User: A phenylalanine sits in a loop of this target, right after a glutamate. How should an antibody be shaped around that site? The target is a DUF2442 domain-containing protein from Cytophagales, possibly just one domain of it.

Target sequence: MHAIIDIIHIEPFKLTLKFESGEIRNVDLQKKLIEWGENPKSKFADLKEPKNFLKVKIDPEFQSLVWDNGIDLCPDFLFELGI

Starting antibody Fv: VH: EVQLQQSGAELVRAGSSVKMSCKASGYTFTDYVMNWVKQRPGQGLEWIGYISSKSGRTKYNEKFKGKTTLTVDKSSSTAYMQLRSLTSEDSAVYFCARSKIRPSPNSLEYWGQGTTLTVSS VL: DISMTQGTSSLSARLGDRVTISCRASQDIGIILNWYQQKPDGTVSLLIYYANRLHSGVPSRFSGSGSGTDYSLTISTLEQEDIATYFCQQAVITPTTFGGGTKLEIK

Predicted structure:
Amino acid sequence: MHAIIDIIHIEPFKLTLKFESGEIRNVDLQKKLIEWGENPKSKFADLKEPKNFLKVKIDPEFQSLVWDNGIDLCPDFLFELGI
Amino acid sequence: EVQLQQSGAELVRAGSSVKMSCKASGYTFTDYVMNWVKQRPGQGLEWIGYISSKSGRTKYNEKFKGKTTLTVDKSSSTAYMQLRSLTSEDSAVYFCARSKIRPSPNSLEYWGQGTTLTVSS
Amino acid sequence: DISMTQGTSSLSARLGDRVTISCRASQDIGIILNWYQQKPDGTVSLLIYYANRLHSGVPSRFSGSGSGTDYSLTISTLEQEDIATYFCQQAVITPTTFGGGTKLEIK
Repeated sequence: MHAIIDIIHIEPFKLTLKFESGEIRNVDLQKKLIEWGENPKSKFADLKEPKNFLKVKIDPEFQSLVWDNGIDLCPDFLFELGI
Repeated sequence: EVQLQQSGAELVRAGSSVKMSCKASGYTFTDYVMNWVKQRPGQGLEWIGYISSKSGRTKYNEKFKGKTTLTVDKSSSTAYMQLRSLTSEDSAVYFCARSKIRPSPNSLEYWGQGTTLTVSS
Repeated sequence: DISMTQGTSSLSARLGDRVTISCRASQDIGIILNWYQQKPDGTVSLLIYYANRLHSGVPSRFSGSGSGTDYSLTISTLEQEDIATYFCQQAVITPTTFGGGTKLEIK
């Protein structure tokens, strides 16, 4: 299980994440946001706006990624997706 | 050993509210998240939401936001779920299930025995 | 939302058979796929998490496989106590969602 401790770099729609293990992974979410945001009423559709995507934080309790609209993503999924 | 003991079956009138409990033992209650899951006959499992036993922070399935309130009492190691404005669609078995706080509350590791709710007209 | 489909709602097999239960996600979920067992008395237990990792105390005759959208739960040698309904679950995005279940019976 992988906890996220730092967001080293962010751009639409990519993240460089540091995990508690010390590993650093580059994660490209563009394809996933298209898939998950297919329904325009989905909160994921909001993240396809670059300004909304860039407002990501680390939740200090769960050590996961969280956006202002309340979306969070599983850190272990992000670890596996990244390179 | 981890145990989640749920309150007994409920028979309630449509339009009323019910509050059911999930008492935890065998672990440090405030280190985990409590999830709630609904099971109607023939409809499988639906995740309702969770509450952190540490912070009291909640996350709800949008389907259940106007229906459900999750709370915890740290002193008694007990999680609660209140359902309001009951209809026949709320008749189901409701489970509590523990997951880890971090990195994400993904796996429902231990489950309570379920509480059967029957809503009468 | 990610929908989870278990194409077989009911399955019959003999004691000692190798049984495979399938689960498909509507979108790629990586390996963030869990399996649960619900006994006839209603008791629910976690069997497998993250596609292929056995939860503590689960017998080794249970195994999981898959990635992306297609996943399987396998029981290598079916035993009487394995009579249950089996559910898959994606835990990548909120709301976490479950398959419709596969009821396993012994013939």

Model: With residues numbered sequentially along each chain, that pair is the target's Glu61 and Phe62, which the heavy chain faces. The light chain lies over the target's helical Trp36, Phe44 and Phe77. Every structure and outcome here is computed, with effects judged by comparing predicted interfaces rather than by measurement.

User: What does lysine in place of heavy-chain Arg102 do?

Model: It gives a better predicted binder, which becomes the working design. In CDR-H3, arginine forms a salt bridge with the target's Glu20, touches Phe62 and hydrogen-bonds to Gln63. Lysine only rests against Gln63, but heavy-chain Ser104 gains a backbone hydrogen bond with the target's Phe62. The slimmer side chain may let the loop settle better.

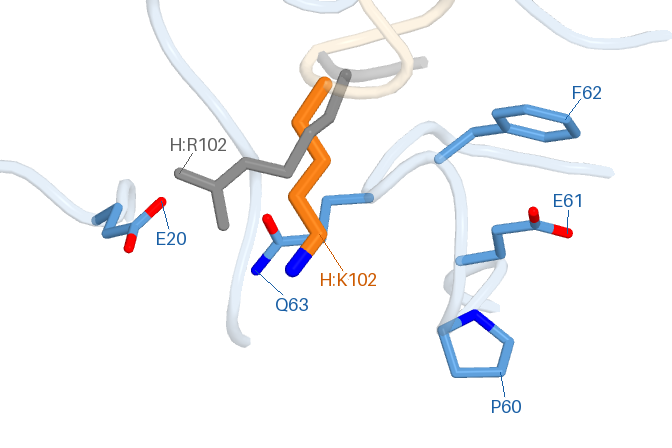
Lysine in place of heavy-chain Arg102 near the target's Glu20, Phe62 and Gln63, with the old side chain gray, the new one orange and target residues blue. Dashes in these pictures mark polar contacts in a single prediction; the description keeps to bonds found in a majority of the models.

User: How about asparagine in place of heavy-chain Tyr50, with threonine for light-chain Ile29 and valine for light-chain Ile32?

Model: Predicted binding is much weaker. The CDR-H2 tyrosine lies against the target's Phe62, whereas asparagine finds no lasting partner. Heavy-chain Lys59 also loses its hydrogen bond to the target's Gly70 backbone. Both light-chain positions keep their contacts, so the missing aromatic ring is a plausible cause, though this variant does not isolate it.

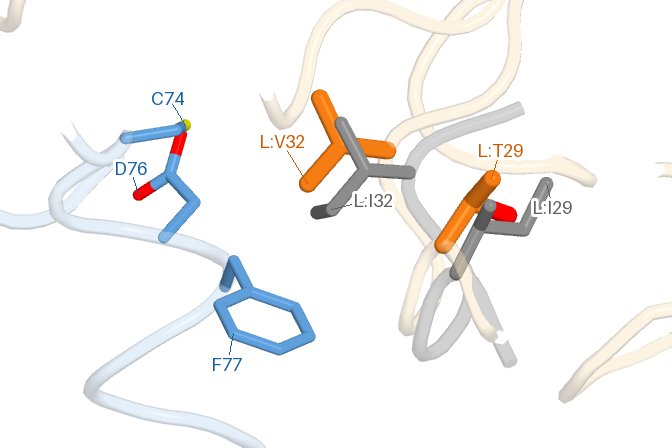
Valine in place of light-chain Ile32 and threonine in place of light-chain Ile29, with the target's Cys74, Asp76 and Phe77.

User: And arginine in place of heavy-chain Lys54, lysine for heavy-chain Arg57 and methionine for light-chain Val92?

Model: The modelled interaction gets weaker. Heavy-chain Arg57 in CDR-H2 pairs with the target's Asp59 and Glu61, while lysine, lacking that broad charged head, reaches only Asp59. The other swapped positions keep their contacts, but CDR-L1 loses some with the target's Lys32, Trp36 and Glu80. Either loss could contribute.

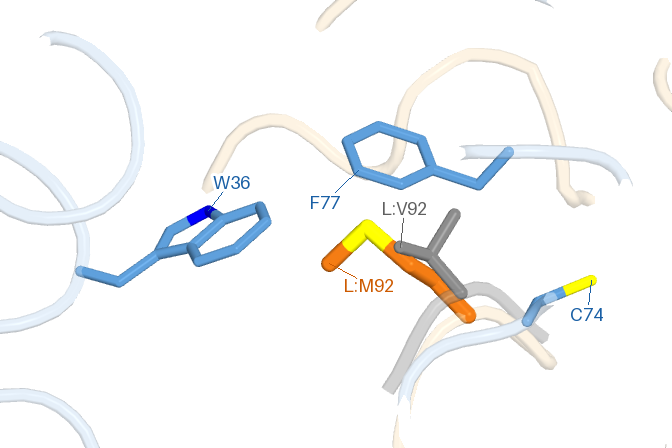
Methionine in place of light-chain Val92, with the target's Trp36, Cys74 and Phe77.

User: In the light chain, what about phenylalanine in place of both Ile29 and Ile93, plus methionine for Ile32?

Model: This variant is less likely to bind, by the model. Light-chain Phe93 adds the target's Leu73 to its contacts, but light-chain Phe29 only grazes the surface and Met32 gives up the target's Cys74. Heavy-chain Ser104 also loses its backbone bond to the target's Phe62. The combined bulk may shift the fit.

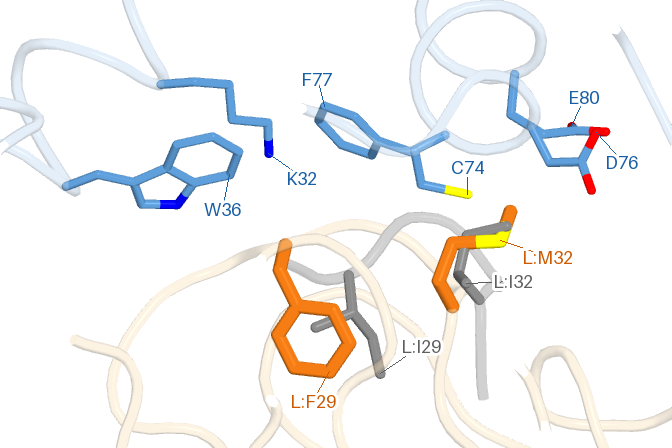
Methionine in place of light-chain Ile32 and phenylalanine in place of light-chain Ile29, near the target's Trp36, Cys74 and Phe77.

User: What happens with arginine in place of heavy-chain Ser55?

Model: It is a far poorer predicted binder. This CDR-H2 serine hydrogen-bonds to the target's Glu61. Arginine leans against the glutamate without forming a salt bridge, and heavy-chain Arg57 comes off the target's Phe62. A well-placed hydroxyl seems more useful here than an opposite charge on a long side chain.

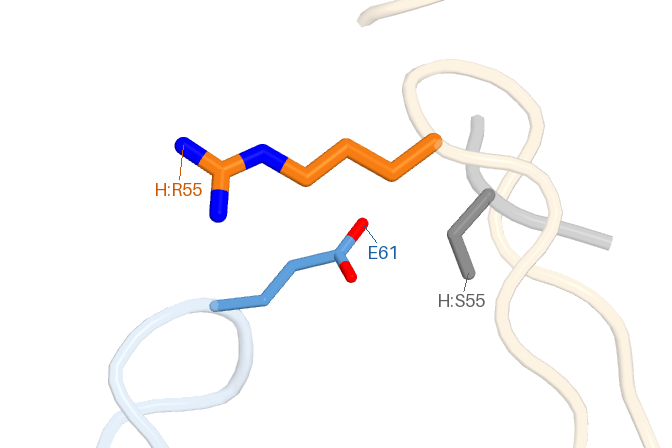
Arginine in place of heavy-chain Ser55, beside the target's Glu61.

User: And methionine in place of heavy-chain Ser52?

Model: Predicted binding weakens sharply. This serine also hydrogen-bonds to the target's Glu61. Methionine touches Glu61 and Phe62 but cannot replace that bond, and heavy-chain Ile101 loses contact with the glutamate. Crowding a carboxylate with a nonpolar group while removing its partner is probably costly.

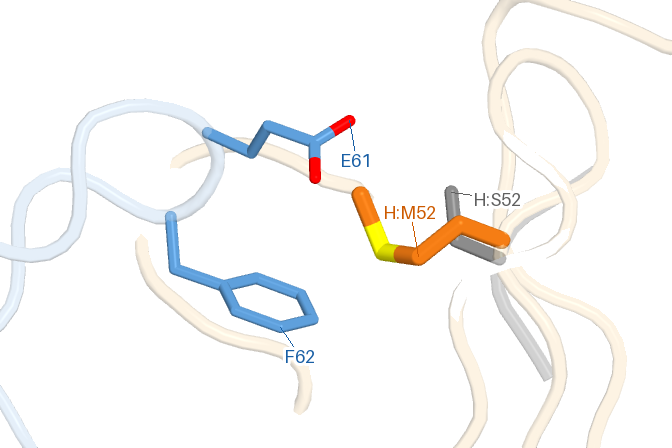
Methionine in place of heavy-chain Ser52, with the target's Glu61 and Phe62.

User: What about methionine in place of light-chain Gln27?

Model: The modelled interaction gets stronger, and the swap joins the working design. In CDR-L1, glutamine hydrogen-bonds to the target's Trp36, whereas methionine lies against it. A flexible, sulfur-containing side chain plausibly suits the broad indole ring, even though heavy-chain Lys59 loses a salt bridge to the target's Asp72.

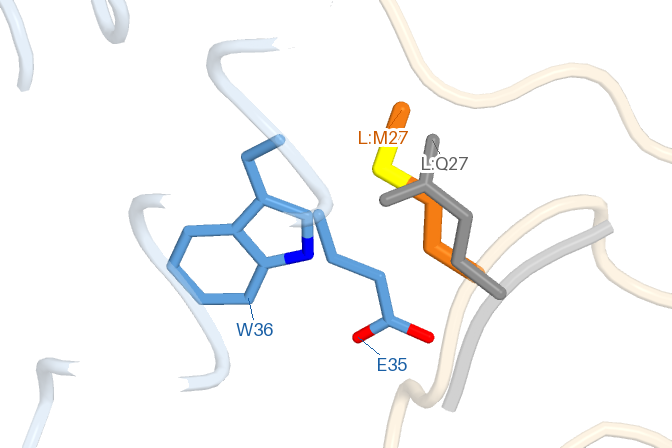
Methionine in place of light-chain Gln27, with the target's Glu35 and Trp36.

User: Next door, how does glycine do in place of light-chain Asp28?

Model: Predicted binding is about the same, so aspartate stays. Its salt bridge with the target's Lys32 gives way to a hydrogen bond from the glycine backbone to the target's Glu35. The new bond may compensate, or the charge pair may be worth little.

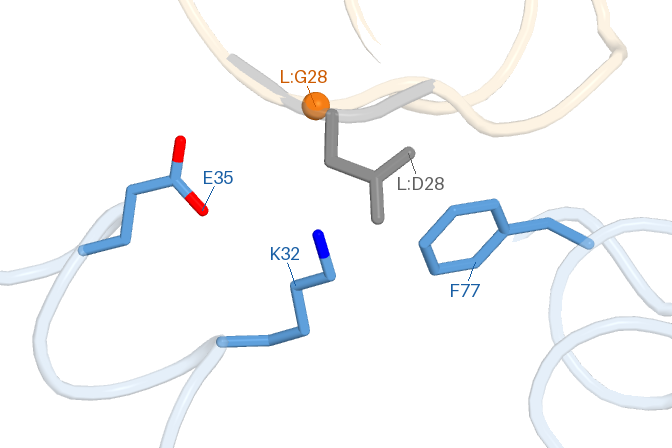
Glycine in place of light-chain Asp28, near the target's Lys32 and Glu35.

User: What does leucine in place of light-chain Ile32 do?

Model: The result is a poorer predicted binder. Both side chains reach from CDR-L1 to the target's Cys74, Asp76 and Phe77. Elsewhere, heavy-chain Ser104 and Pro105 lose contacts with the target's Phe62, and light-chain Ile93 leaves the target's Trp36. Leucine's different branching may nudge the pose, as the local contacts offer no explanation.

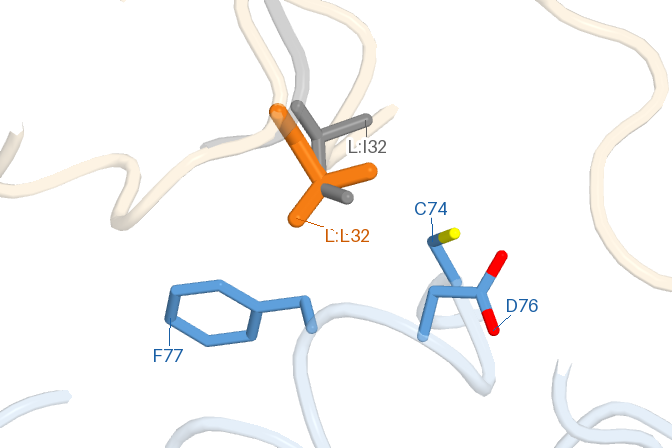
Leucine in place of light-chain Ile32, with the target's Cys74, Asp76 and Phe77.

User: How about leucine in place of heavy-chain Pro105, with phenylalanine for both light-chain Ala91 and Ile93?

Model: By the model, this variant is more likely to bind, and all three swaps enter the working design. Heavy-chain position 105 trades the target's Phe62 for Asp72, Leu73 and Cys74. In CDR-L3, Phe91 sits against the target's Cys74, which alanine only skims, and Phe93 covers its Leu73 as well as Trp36 and Phe44. Fuller hydrophobic coverage may explain the gain, but no single swap can be credited.

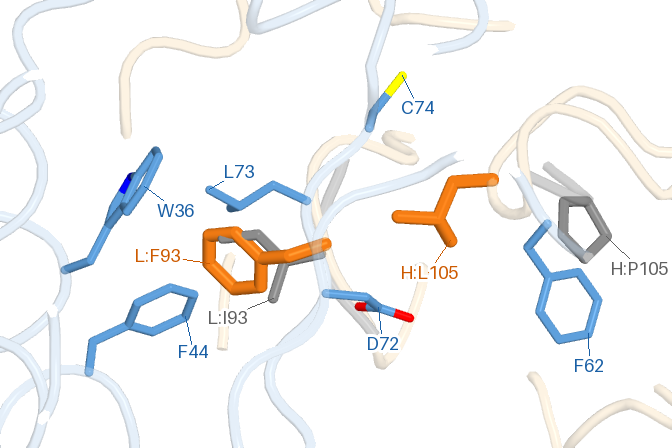
Phenylalanine in place of light-chain Ile93 and leucine in place of heavy-chain Pro105, among the target's Trp36, Phe44, Phe62 and Leu73.

User: Now what about methionine alone in place of light-chain Ile32?

Model: The modelled interaction hardly changes, and isoleucine remains. Methionine meets the same target residues, Cys74, Asp76 and Phe77, so it seems an adequate hydrophobic substitute. Light-chain Thr94 loses its hydrogen bond to the target's Asp72 without apparent cost.

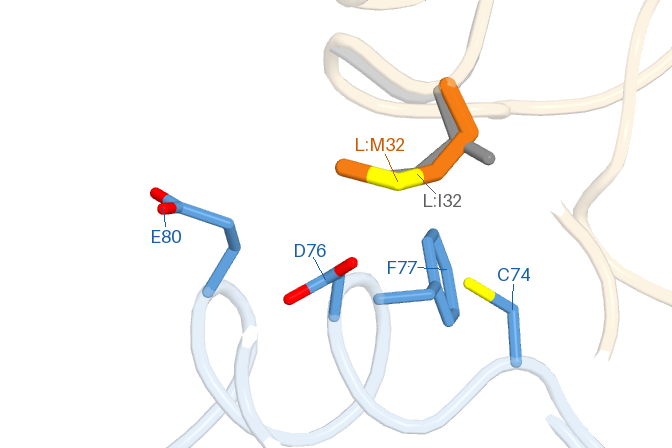
Methionine in place of light-chain Ile32, near the target's Cys74, Asp76 and Phe77.

User: And that methionine together with lysine in place of heavy-chain Ser104 and glutamine for light-chain His55?

Model: Predicted binding stays roughly level, so none is kept. The CDR-H3 lysine replaces serine's hydrogen bond to the target's Ser64 with a salt bridge to Asp72. However, heavy-chain Lys59 comes near the target's like-charged Lys43, and light-chain Met32 leaves the target's Cys74. Gains and losses may cancel. Light-chain position 55 has no consistent contact either way.

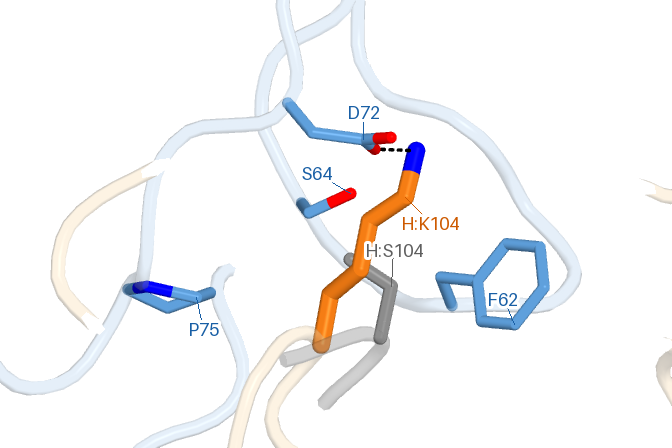
Lysine in place of heavy-chain Ser104, with the target's Phe62, Ser64 and Asp72.

User: What about phenylalanine in place of heavy-chain Pro103, tyrosine for light-chain Val92 and leucine for light-chain Phe93?

Model: This variant is far less likely to bind, by the model, which cannot place it reliably on the target. In the working design, heavy-chain Pro103 nestles against the target's Met1 and Pro75. Light-chain Val92 touches the target's Phe77 and makes a backbone bond with Cys74, while light-chain Phe93 covers the Trp36 patch. The new rings might not fit, but without a trustworthy structure the cause is unknown.

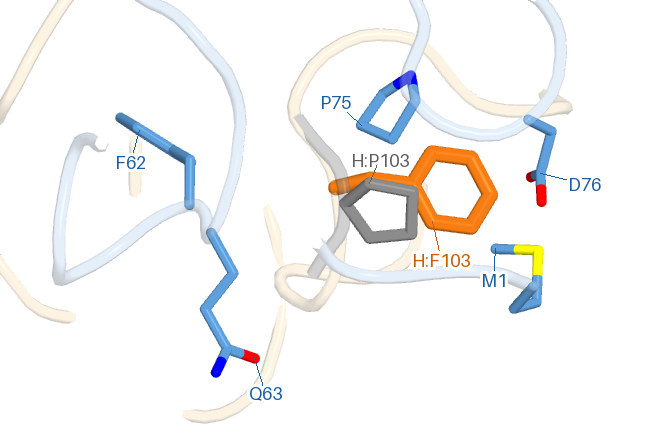
Phenylalanine in place of heavy-chain Pro103, laid onto the earlier design's pose near the target's Met1, Phe62 and Pro75.

User: How does lysine in place of heavy-chain Ser104 do by itself?

Model: It is neither a better nor a poorer predicted binder, so serine stays. Lysine again pairs with the target's Asp72, but the bond to Ser64 goes, as does light-chain Thr94's bond to Asp72. This looks like an even exchange of polar partners.

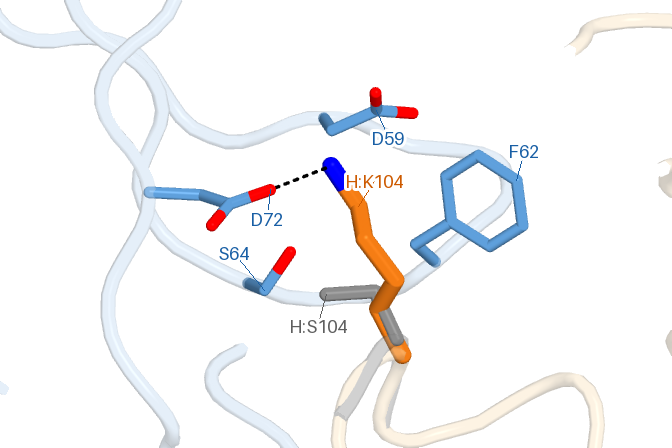
Lysine in place of heavy-chain Ser104, near the target's Asp59, Phe62, Ser64 and Asp72.

User: And valine in place of light-chain Gly30?

Model: Predicted binding is essentially unchanged, and glycine is retained. From CDR-L1, valine reaches the target's Phe77, Glu80 and Leu81, where glycine only brushes Phe77. Light-chain Ile32 and Thr94 lose contacts with the target's Cys74 and Asp72 respectively, perhaps offsetting the added surface.

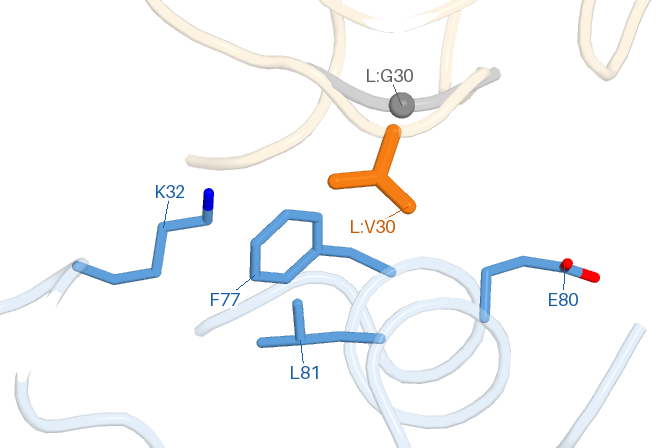
Valine in place of light-chain Gly30, with the target's Phe77, Glu80 and Leu81.

User: What does valine alone do in place of light-chain Ile32?

Model: The modelled interaction holds steady, and the working design keeps isoleucine. The shorter valine loses the target's Asp76 but still meets Cys74 and Phe77, suggesting that the nonpolar contacts are enough here.

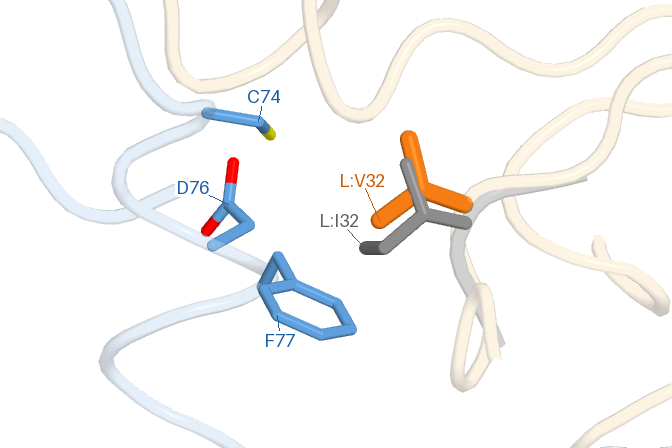
Valine in place of light-chain Ile32, with the target's Cys74, Asp76 and Phe77.

User: What about asparagine in place of light-chain Phe91?

Model: It is about as likely to bind, by the model, and phenylalanine stays. Asparagine makes only glancing contact with the target's Cys74, where the ring sits against it. That suggests this ring contributes little to the earlier gain from three swaps.

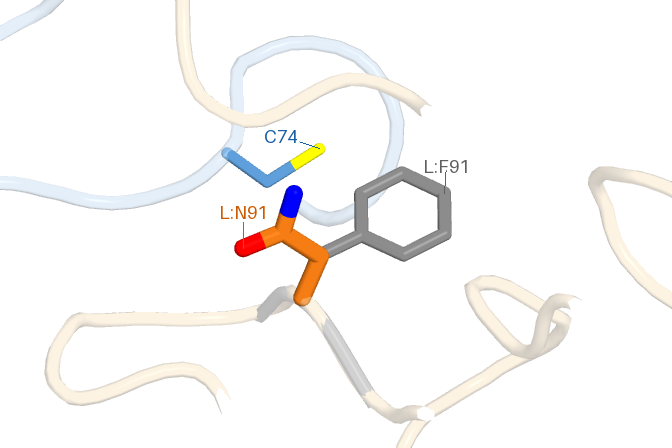
Asparagine in place of light-chain Phe91, beside the target's Cys74.

User: Which design comes out best, and what does this target want?

Model: The best carries heavy-chain Lys102 and Leu105 with light-chain Met27, Phe91 and Phe93. It is a far better predicted binder than the start, with a confidently modelled interface.

Final sequence: VH: EVQLQQSGAELVRAGSSVKMSCKASGYTFTDYVMNWVKQRPGQGLEWIGYISSKSGRTKYNEKFKGKTTLTVDKSSSTAYMQLRSLTSEDSAVYFCARSKIKPSLNSLEYWGQGTTLTVSS VL: DISMTQGTSSLSARLGDRVTISCRASMDIGIILNWYQQKPDGTVSLLIYYANRLHSGVPSRFSGSGSGTDYSLTISTLEQEDIATYFCQQFVFTPTTFGGGTKLEIK

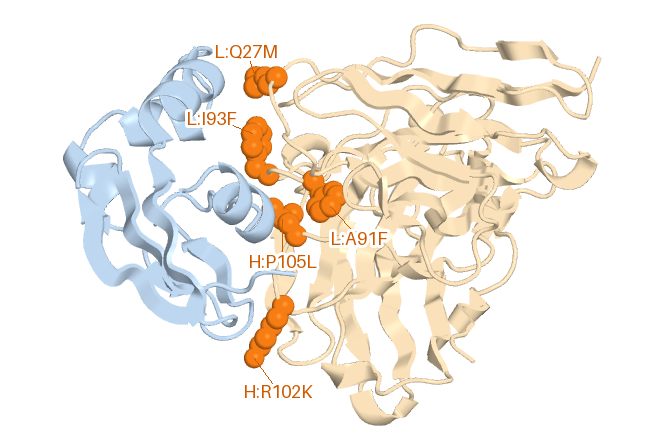
The whole final complex, with the target pale blue, the binder pale orange and side chains that differ from the start as orange spheres.

Around the target's Glu61, the predictions favor small hydrogen-bonding side chains, heavy-chain Ser52 and Ser55. They also appear to favor heavy-chain Arg57 spanning the target's Asp59 and Glu61, and heavy-chain Tyr50 against its Phe62, though both change only alongside other swaps. Lysine is preferred to arginine at heavy-chain 102.

Across the target's Trp36, Phe44, Leu73 and Cys74, the predictions favor hydrophobic cover: light-chain Met27 and, as part of a group, light-chain Phe93 and heavy-chain Leu105. Light-chain 32 accepts isoleucine, valine or methionine in the final setting, while leucine is disfavored in an earlier one. Light-chain 28, 30 and 91 and heavy-chain 104 tolerate the alternatives tried.

The predictions argue against long side chains replacing the serines beside the target's Glu61, and against combining rings at heavy-chain 103 and light-chain 92 with loss of the ring at light-chain 93. They give little reason to add a salt bridge or extra surface that displaces existing contacts.